The surface targeted here is mostly helical and densely charged. Glutamates and arginines alternate along it, glutamines and an asparagine sit among them, and the apolar footholds are small: a leucine here, an alanine or valine there, and one exposed tyrosine. A binder must therefore answer charges of both signs while still finding enough greasy surface to bury. The target is the flagellar protein FlgN from Bacillota, a chaperone for flagellar components, and the sequence may be one domain of it.

Target sequence: MDINRYTTEELLSLAEAKRESLNQALRLTQAMLEVLAGETPEYIEVLLDERQHCFDKVEEINRSYDLLYINVREQLSPEGFALVRSIEQAALEIGRSIQVVDKEVSEGMHALLSELRQKLVNVNTGKKGLAAYSQHEQPGEGVLVDEKK

The binder is an antibody Fv, made of a VH and a VL domain, and residues are numbered sequentially along each chain as shown.

Starting binder, the first parent sequence: VH: DVQLQESGPSLVKPSQTLSLTCSVTGDSITSSDYSWIRKFPGNRLEYMGYVDSNGYPYYNPSLKSRISITRDTSKNQYYLDLNSVTTEDTATYYCANDNKFYWGQGTLVTVSA VL: DIVLTQSPATLSVTPGNSVSLSCRASQSVALGLHWYQQKSHESPRLLIKFAVVRASGIPSRFSGSGSGTDFTLSINSVETEDFGMYFCQQNLQDPVTFGGGTKLEIK

Backbone model:
Amino acid sequence: MDINRYTTEELLSLAEAKRESLNQALRLTQAMLEVLAGETPEYIEVLLDERQHCFDKVEEINRSYDLLYINVREQLSPEGFALVRSIEQAALEIGRSIQVVDKEVSEGMHALLSELRQKLVNVNTGKKGLAAYSQHEQPGEGVLVDEKK
Amino acid sequence: DVQLQESGPSLVKPSQTLSLTCSVTGDSITSSDYSWIRKFPGNRLEYMGYVDSNGYPYYNPSLKSRISITRDTSKNQYYLDLNSVTTEDTATYYCANDNKFYWGQGTLVTVSA
Amino acid sequence: DIVLTQSPATLSVTPGNSVSLSCRASQSVALGLHWYQQKSHESPRLLIKFAVVRASGIPSRFSGSGSGTDFTLSINSVETEDFGMYFCQQNLQDPVTFGGGTKLEIK
Repeated sequence: MDINRYTTEELLSLAEAKRESLNQALRLTQAMLEVLAGETPEYIEVLLDERQHCFDKVEEINRSYDLLYINVREQLSPEGFALVRSIEQAALEIGRSIQVVDKEVSEGMHALLSELRQKLVNVNTGKKGLAAYSQHEQPGEGVLVDEKK
Repeated sequence: DVQLQESGPSLVKPSQTLSLTCSVTGDSITSSDYSWIRKFPGNRLEYMGYVDSNGYPYYNPSLKSRISITRDTSKNQYYLDLNSVTTEDTATYYCANDNKFYWGQGTLVTVSA
Repeated sequence: DIVLTQSPATLSVTPGNSVSLSCRASQSVALGLHWYQQKSHESPRLLIKFAVVRASGIPSRFSGSGSGTDFTLSINSVETEDFGMYFCQQNLQDPVTFGGGTKLEIK
């Protein structure tokens, strides 16, 4: 096999596979925003697991790509080099988009958790109010007597 | 709300380039992925490709190098060019916002001698 | 390409009864599966996004379930306006693909 032809074709294949895996990760991250907005946050864990699989794949691709590129970089045609660089630039922009959307997911998760805590406080406040009201209606002896410890 | 409107010819001859425009109102075309989708006679849908919020196009491999999706952010429009059309390219063409799932009304394009 | 297989191809139902439409993916698409309704001479209408999230303005009789490879659109108490074509779409992996559709018709 001609190593120069093989190397160019394999580099392009690896660059495209990385771009695709990152694009899948972006779409999974966007799905996290949608399930938060749709009040189904239980699906976040599934989406995080699938996204981690995409990141693991990208790391595998990076190792193969770097090894191959280092060994043959001076043999790439100007046209092959430009095409590979274009695909890498597209992948980089997808990575930046993942970071932006992930920050939005993090903010949405914090907002959801804050809202849930506020609702739990309001429920507990209602229980305290009811207990205080019941205290003016003399409760039975069993309610006032704690177990000896 | 986002509104999308396709415009362009309804009849194109074989071997010519099919050119369509999608005009977007209610949203910036830089805020989402914007796509072209076509529906063939017989109800088969085909996703043709999209331009992302950063302006990078992504194409269905089935269309190979025949397709080009470009945009003009100053007009808030994006475009489909499909080269070397045949009668098999006869379809209803839709533009769509992929993030919010809005579709245009669709435009029927017939490829006929 | 990820193949989406919808079944049945045609589903005949008496209004008031409930139905389930199936979409199966050739490999996992996680929650990147969406359901559309399309009536004659109209654009597709989004019903369910991300497998389980009902779209704005869609009646509660529509619901989606599933993740990974097996997905279900359920219509509880079908109404006469529900007849038409139903498509699933996956957008997790490029190229985005659609199912072949299920025709819901009056029995």

Every structure and every outcome described here is calculated, and none has been measured. Each variant is compared with the parent sequence of the moment, and replaces it only when predicted to be better.

The first variant carries VL Leu92→Phe, in the third CDR of VL. Its predicted affinity decreases greatly. In the parent, Leu92 lies against the target's Gln24 and Leu28, and its backbone hydrogen-bonds to Arg27. The variant has no dependable modelled pose, so contacts cannot explain the loss.

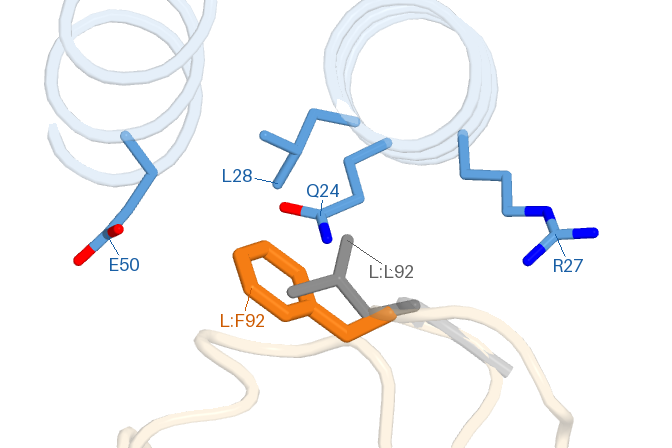
Close-up of VL Leu92→Phe laid onto the parent pose, with the old side chain gray, the new one orange, and the target's Gln24, Arg27, Leu28 and Glu50 blue. The close-ups each come from a single predicted structure, whose polar contacts are dashed; a bond that most other predictions lack is treated as absent in the text.

Next comes VH Tyr56→Ala, in the second CDR of VH. This mutation is predicted to destabilize the complex severely. Tyr56 rests on the target's Gln89, Ala90 and Glu93. No trustworthy pose emerges for the variant, but alanine is far smaller and lacks the aromatic ring, which probably leaves this part of the helix poorly covered.

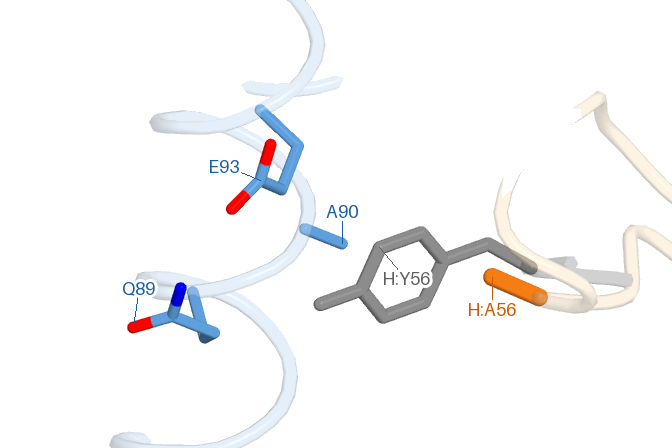
VH Tyr56→Ala laid onto the parent pose, near the target's Gln89, Ala90 and Glu93.

Two residues along, the mutation is VH Tyr58→Arg. The modelled interaction gets stronger, and this variant becomes the parent sequence. Tyr58 had lain against the target's Arg19. Arg58 keeps that contact and adds a salt bridge to Glu16. The new charge pairing likely outweighs the drawback of placing arginine close to Arg19, which is also positive.

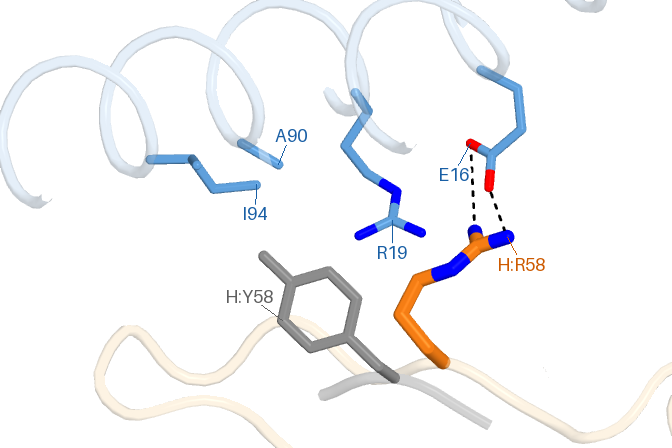
VH Tyr58→Arg with the target's Glu16, Arg19, Ala90 and Ile94.

A triple variant follows: VH Asn54→Ala + VH Tyr56→Phe + VL Asn91→Val. There is a large predicted loss, and the parent stays. Before the change, Asn54 touches the target's Glu93, Tyr56 touches Ala90, and the backbone of Asn91 hydrogen-bonds to Arg27. The variant's pose is too uncertain to read, and the three mutations cannot be separated. One plausible factor is the loss of polar groups from all three side chains on a very polar surface.

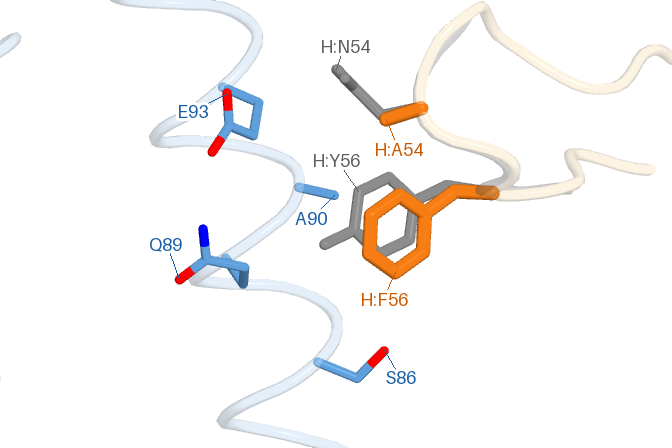
VH Tyr56→Phe and VH Asn54→Ala laid onto the parent pose, near the target's Ser86, Gln89, Ala90 and Glu93.

VL Val52→Ser alters the second CDR of VL. Predicted affinity decreases by a wide margin. Val52 sits against the target's Tyr43, whereas Ser52 makes only slight contact with it. Elsewhere, the salt bridge between VL Asp94 and the target's Arg19 disappears. Serine is smaller and more polar than valine, so it is probably a poorer partner for the tyrosine's ring.

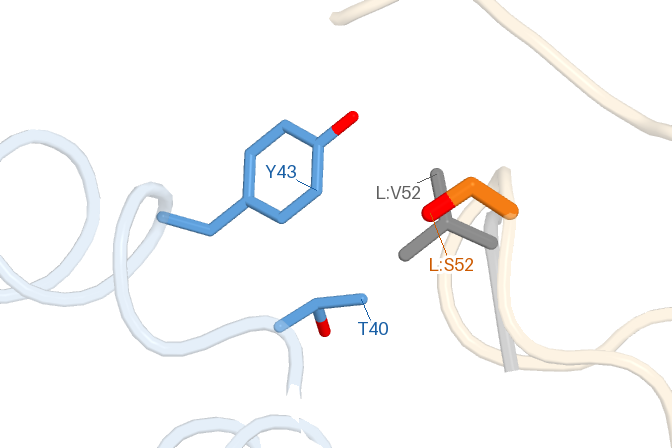
VL Val52→Ser beside the target's Thr40 and Tyr43.

Another triple variant joins VH Asp52→Ser + VL Asn91→Trp + VL Leu92→Tyr. Together these mutations are predicted to stabilize the complex greatly, and all three enter the parent sequence. Position 52 of VH has no steady target contact before or after. Trp91 now covers the target's Arg27 and Gln30, where Asn91 offered only a backbone hydrogen bond to Arg27. Tyr92 keeps all of Leu92's contacts and adds a hydrogen bond to Gln24. The extra aromatic surface and the tyrosine's hydroxyl probably help, though no single mutation can claim the gain.

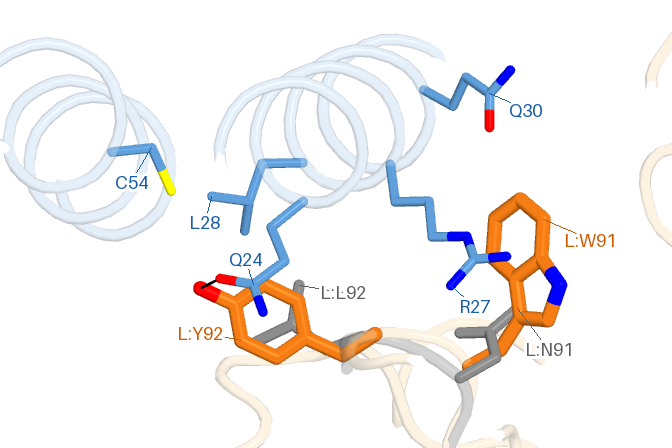
VL Leu92→Tyr and VL Asn91→Trp with the target's Gln24, Arg27, Leu28, Gln30 and Cys54.

The framework mutation VL Lys49→Met is tried on this new parent. It makes the modelled interaction weaker, and the parent is kept. Lys49 forms a salt bridge with the target's Glu34; Met49 still touches Glu34, and Ala31 as well, but has no charge to offer. That missing charge is the likely cause. The pose also shifts, and VL Tyr92 loses its hydrogen bond to Gln24.

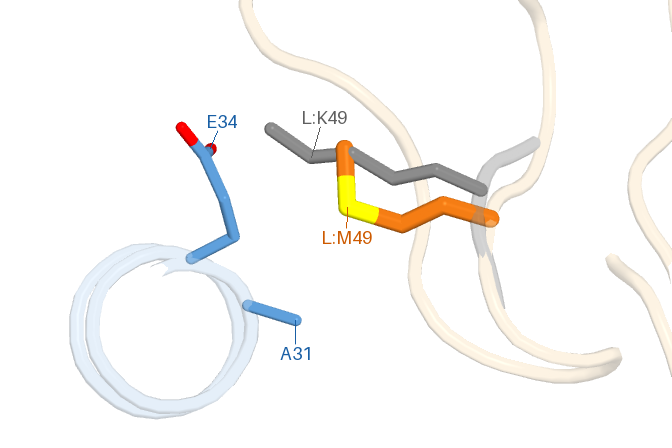
VL Lys49→Met near the target's Ala31 and Glu34, with the old binder laid onto the new pose.

In VH Tyr50→Ser + VH Tyr56→Trp + VL Phe50→Trp, both chains change. A heavy predicted loss results. Tyr50 had only light contact with the target, and Ser50 has none that is steady. Trp56 no longer holds Gln89, Ala90 and Glu93, while VL Trp50 moves from Ala31 and Glu34 to Arg27. As the pose shifts, VH Arg58 also loses its salt bridge to Glu16, which may contribute, but the mutations' separate effects are unknown.

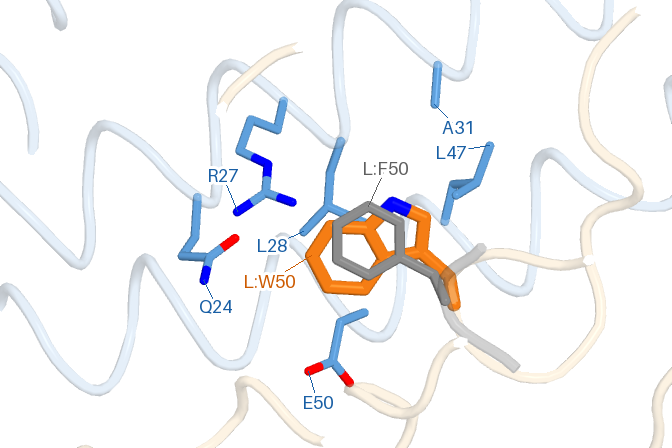
VL Phe50→Trp with the target's Gln24, Arg27, Leu28, Ala31, Leu47 and Glu50, the old binder laid onto the new pose.

VL Asp94→Ser removes an acid from the third CDR of VL. Predicted affinity decreases sharply. Asp94 forms salt bridges with the target's Arg19 and Arg27, and its backbone hydrogen-bonds to Glu20. Ser94 keeps only a marginal contact with Glu20, in a different pose. Serine cannot supply the negative charge that two arginines call for, and this probably matters more than easing the repulsion between Asp94 and Glu20.

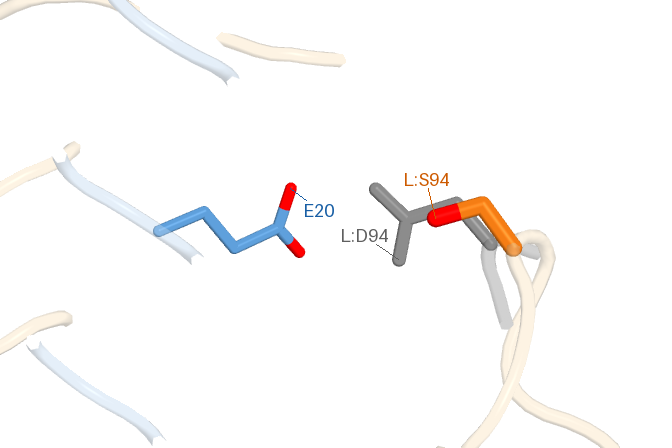
VL Asp94→Ser near the target's Glu20, with the old binder laid onto the new pose.

The next variant combines VH Arg58→Ile + VL Phe50→Pro + VL Val96→Ile. It is predicted to destabilize the complex, though less drastically than many others. Ile58 still touches the target's Arg19 but gives up the salt bridge to Glu16, a likely contributor. Pro50 retains Ala31 and Glu34 and reaches Val35, while position 96 stays marginal. VH Tyr56 gains a hydrogen bond to Glu16, yet VL Tyr92 loses both of its hydrogen bonds. The blame cannot be divided.

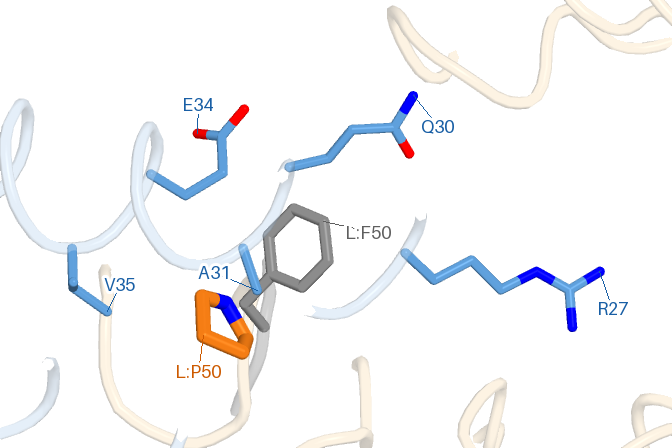
VL Phe50→Pro with the target's Arg27, Gln30, Ala31, Glu34 and Val35.

VL Lys49→Tyr revisits the framework position. The result is a large predicted loss. Tyr49 still lies against the target's Glu34 and hydrogen-bonds to it, but the salt bridge is gone, as is the hydrogen bond from VL Tyr92 to Gln24. As with methionine, the likely problem is a neutral side chain where an acid favors a positive one.

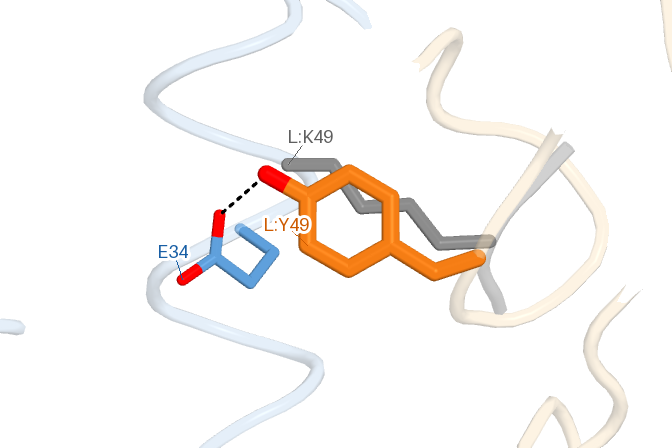
VL Lys49→Tyr with the target's Glu34.

With VL Tyr92→Asn, the modelled interaction gets much weaker. Asn92 keeps the hydrogen bond to the target's Gln24 but loses contact with Leu28 and the backbone hydrogen bond to Arg27. The pose shifts, and a new salt bridge from VH Asp33 to Arg19 appears while that of VH Arg58 to Glu16 is lost. Asparagine is small and polar, probably a poor substitute for an aromatic ring beside leucine.

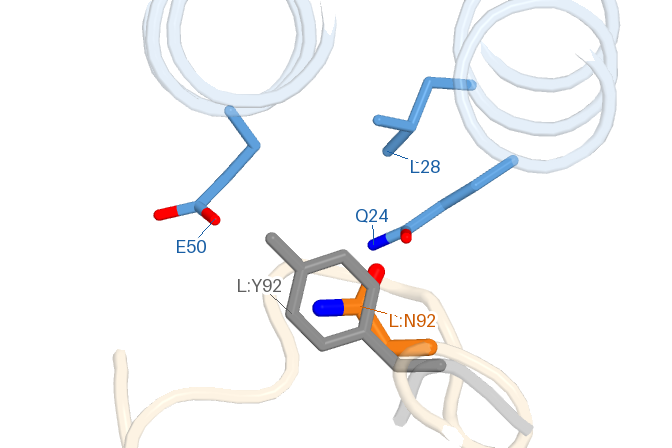
VL Tyr92→Asn near the target's Gln24, Leu28 and Glu50, with the old binder laid onto the new pose.

Three VH mutations come together in Tyr50→Trp + Asn54→Arg + Tyr56→Phe. They bring another large predicted loss. Arg54 does gain a salt bridge to the target's Glu93, but Phe56 now touches only Glu93, no longer Gln89 or Ala90, and Trp50 finds no steady contact. The new charge pair evidently does not make up for the rest of the combination; which mutation does the harm is unclear.

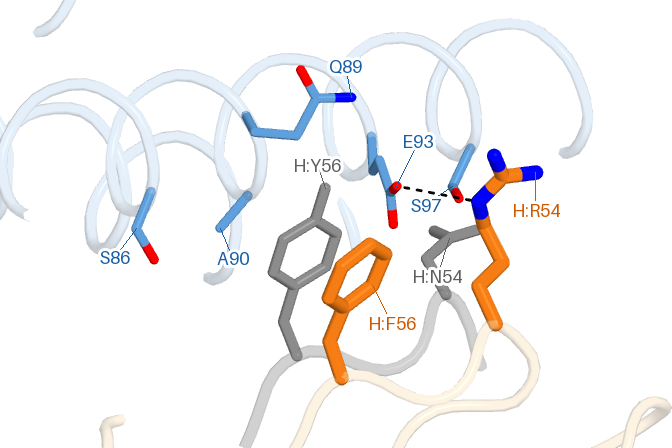
VH Tyr56→Phe and VH Asn54→Arg with the target's Ser86, Gln89, Ala90, Glu93 and Ser97.

VL Tyr92→Gly strips the side chain away altogether. Predicted affinity decreases greatly. Tyr92's contacts with the target's Gln24, Arg27 and Leu28 all vanish, and the binder adopts a different pose. Glycine has no side chain to offer, which is probably reason enough.

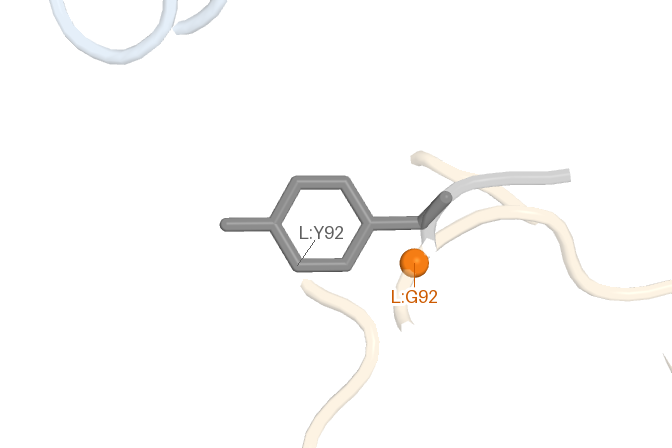
VL Tyr92→Gly, with the old binder laid onto the new pose and no target residue close enough to be drawn.

VH Tyr50→Ile + VL Leu31→His + VL Val96→Ala touches three separate sites. The complex is predicted to be strongly destabilized. Leu31, in the first CDR of VL, had lain against the target's Tyr43 and Leu47; His31 instead meets Val46 and hydrogen-bonds to Glu50. Positions 50 of VH and 96 of VL lose their slight contacts. The pose is different, and exchanging an apolar side chain for a polar one at position 31 may be part of the cause.

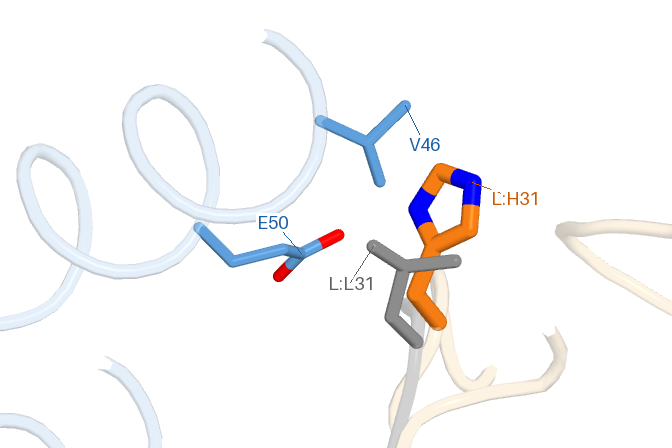
VL Leu31→His near the target's Val46 and Glu50, with the old binder laid onto the new pose.

VH Tyr50→Val + VL Tyr92→His + VL Val96→Ala follows. Once more the predicted loss is large. His92 keeps the target's Leu28 but drops its links to Gln24 and Arg27. VH Arg58 exchanges its salt bridge with Glu16 for an unfavorable approach to Arg27, which is also positive. That charge mismatch probably hurts, although the three mutations remain entangled.

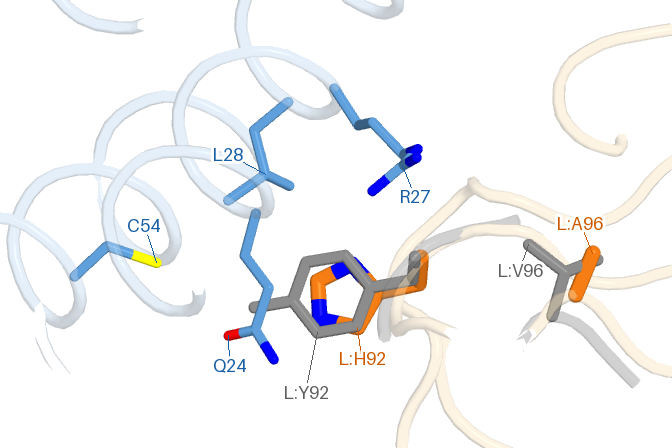
VL Tyr92→His and VL Val96→Ala with the target's Gln24, Arg27, Leu28 and Cys54.

VL Phe50→Leu tests the second CDR of VL by itself. The predicted affinity falls steeply, leaving the parent unchanged. Phe50 covers the target's Ala31 and Glu34, whereas Leu50 reaches only Ala31, in a different pose. Leucine is smaller and has no aromatic ring, so it probably covers less of the helix.

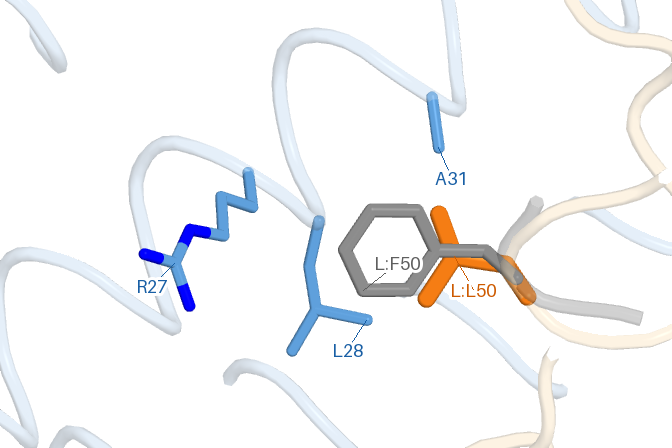
VL Phe50→Leu near the target's Arg27, Leu28 and Ala31, with the old binder laid onto the new pose.

The best design overall is thus the parent formed by VH Tyr58→Arg and then VH Asp52→Ser + VL Asn91→Trp + VL Leu92→Tyr. Its predicted affinity is far higher than that of the starting binder, and its interface is modelled with confidence.

Final binder: VH: DVQLQESGPSLVKPSQTLSLTCSVTGDSITSSDYSWIRKFPGNRLEYMGYVSSNGYPRYNPSLKSRISITRDTSKNQYYLDLNSVTTEDTATYYCANDNKFYWGQGTLVTVSA VL: DIVLTQSPATLSVTPGNSVSLSCRASQSVALGLHWYQQKSHESPRLLIKFAVVRASGIPSRFSGSGSGTDFTLSINSVETEDFGMYFCQQWYQDPVTFGGGTKLEIK

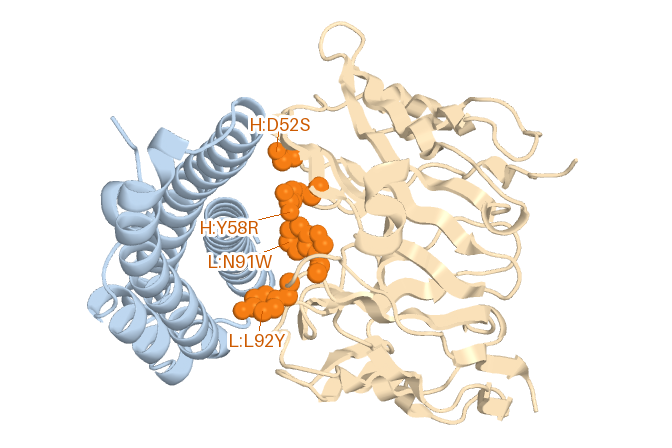
The whole final complex, with the target pale blue, the binder pale orange, and the side chains that differ from the start shown as orange spheres.

What the predictions favor is a binder that matches charges around a core of well-fitted apolar and aromatic side chains. Three charged positions stand out. VL 49 favors a positive side chain facing the target's Glu34, since both neutral replacements lose. VL 94 favors an acid between Arg19 and Arg27. VH 58 favors arginine, which pairs with Glu16; isoleucine there loses, but only in company.

Among the larger side chains, VL 92 favors tyrosine, which combines ring and hydroxyl over Gln24 and Leu28. Asparagine and glycine each fail alone, histidine fails in a combination, and phenylalanine fails in the starting binder. VH 56 also favors tyrosine against Gln89, Ala90 and Glu93: alanine fails alone, while phenylalanine and tryptophan fail only alongside other mutations. VL 50 favors phenylalanine over leucine, with proline and tryptophan less clearly judged. VL 52 favors apolar valine against Tyr43. Leucine at VL 31 and tryptophan at VL 91 look useful, but neither has been tested in isolation.

The things to avoid are neutralizing a paired charge, shrinking a side chain that covers the helices, and assuming that one new contact will repay several lost ones.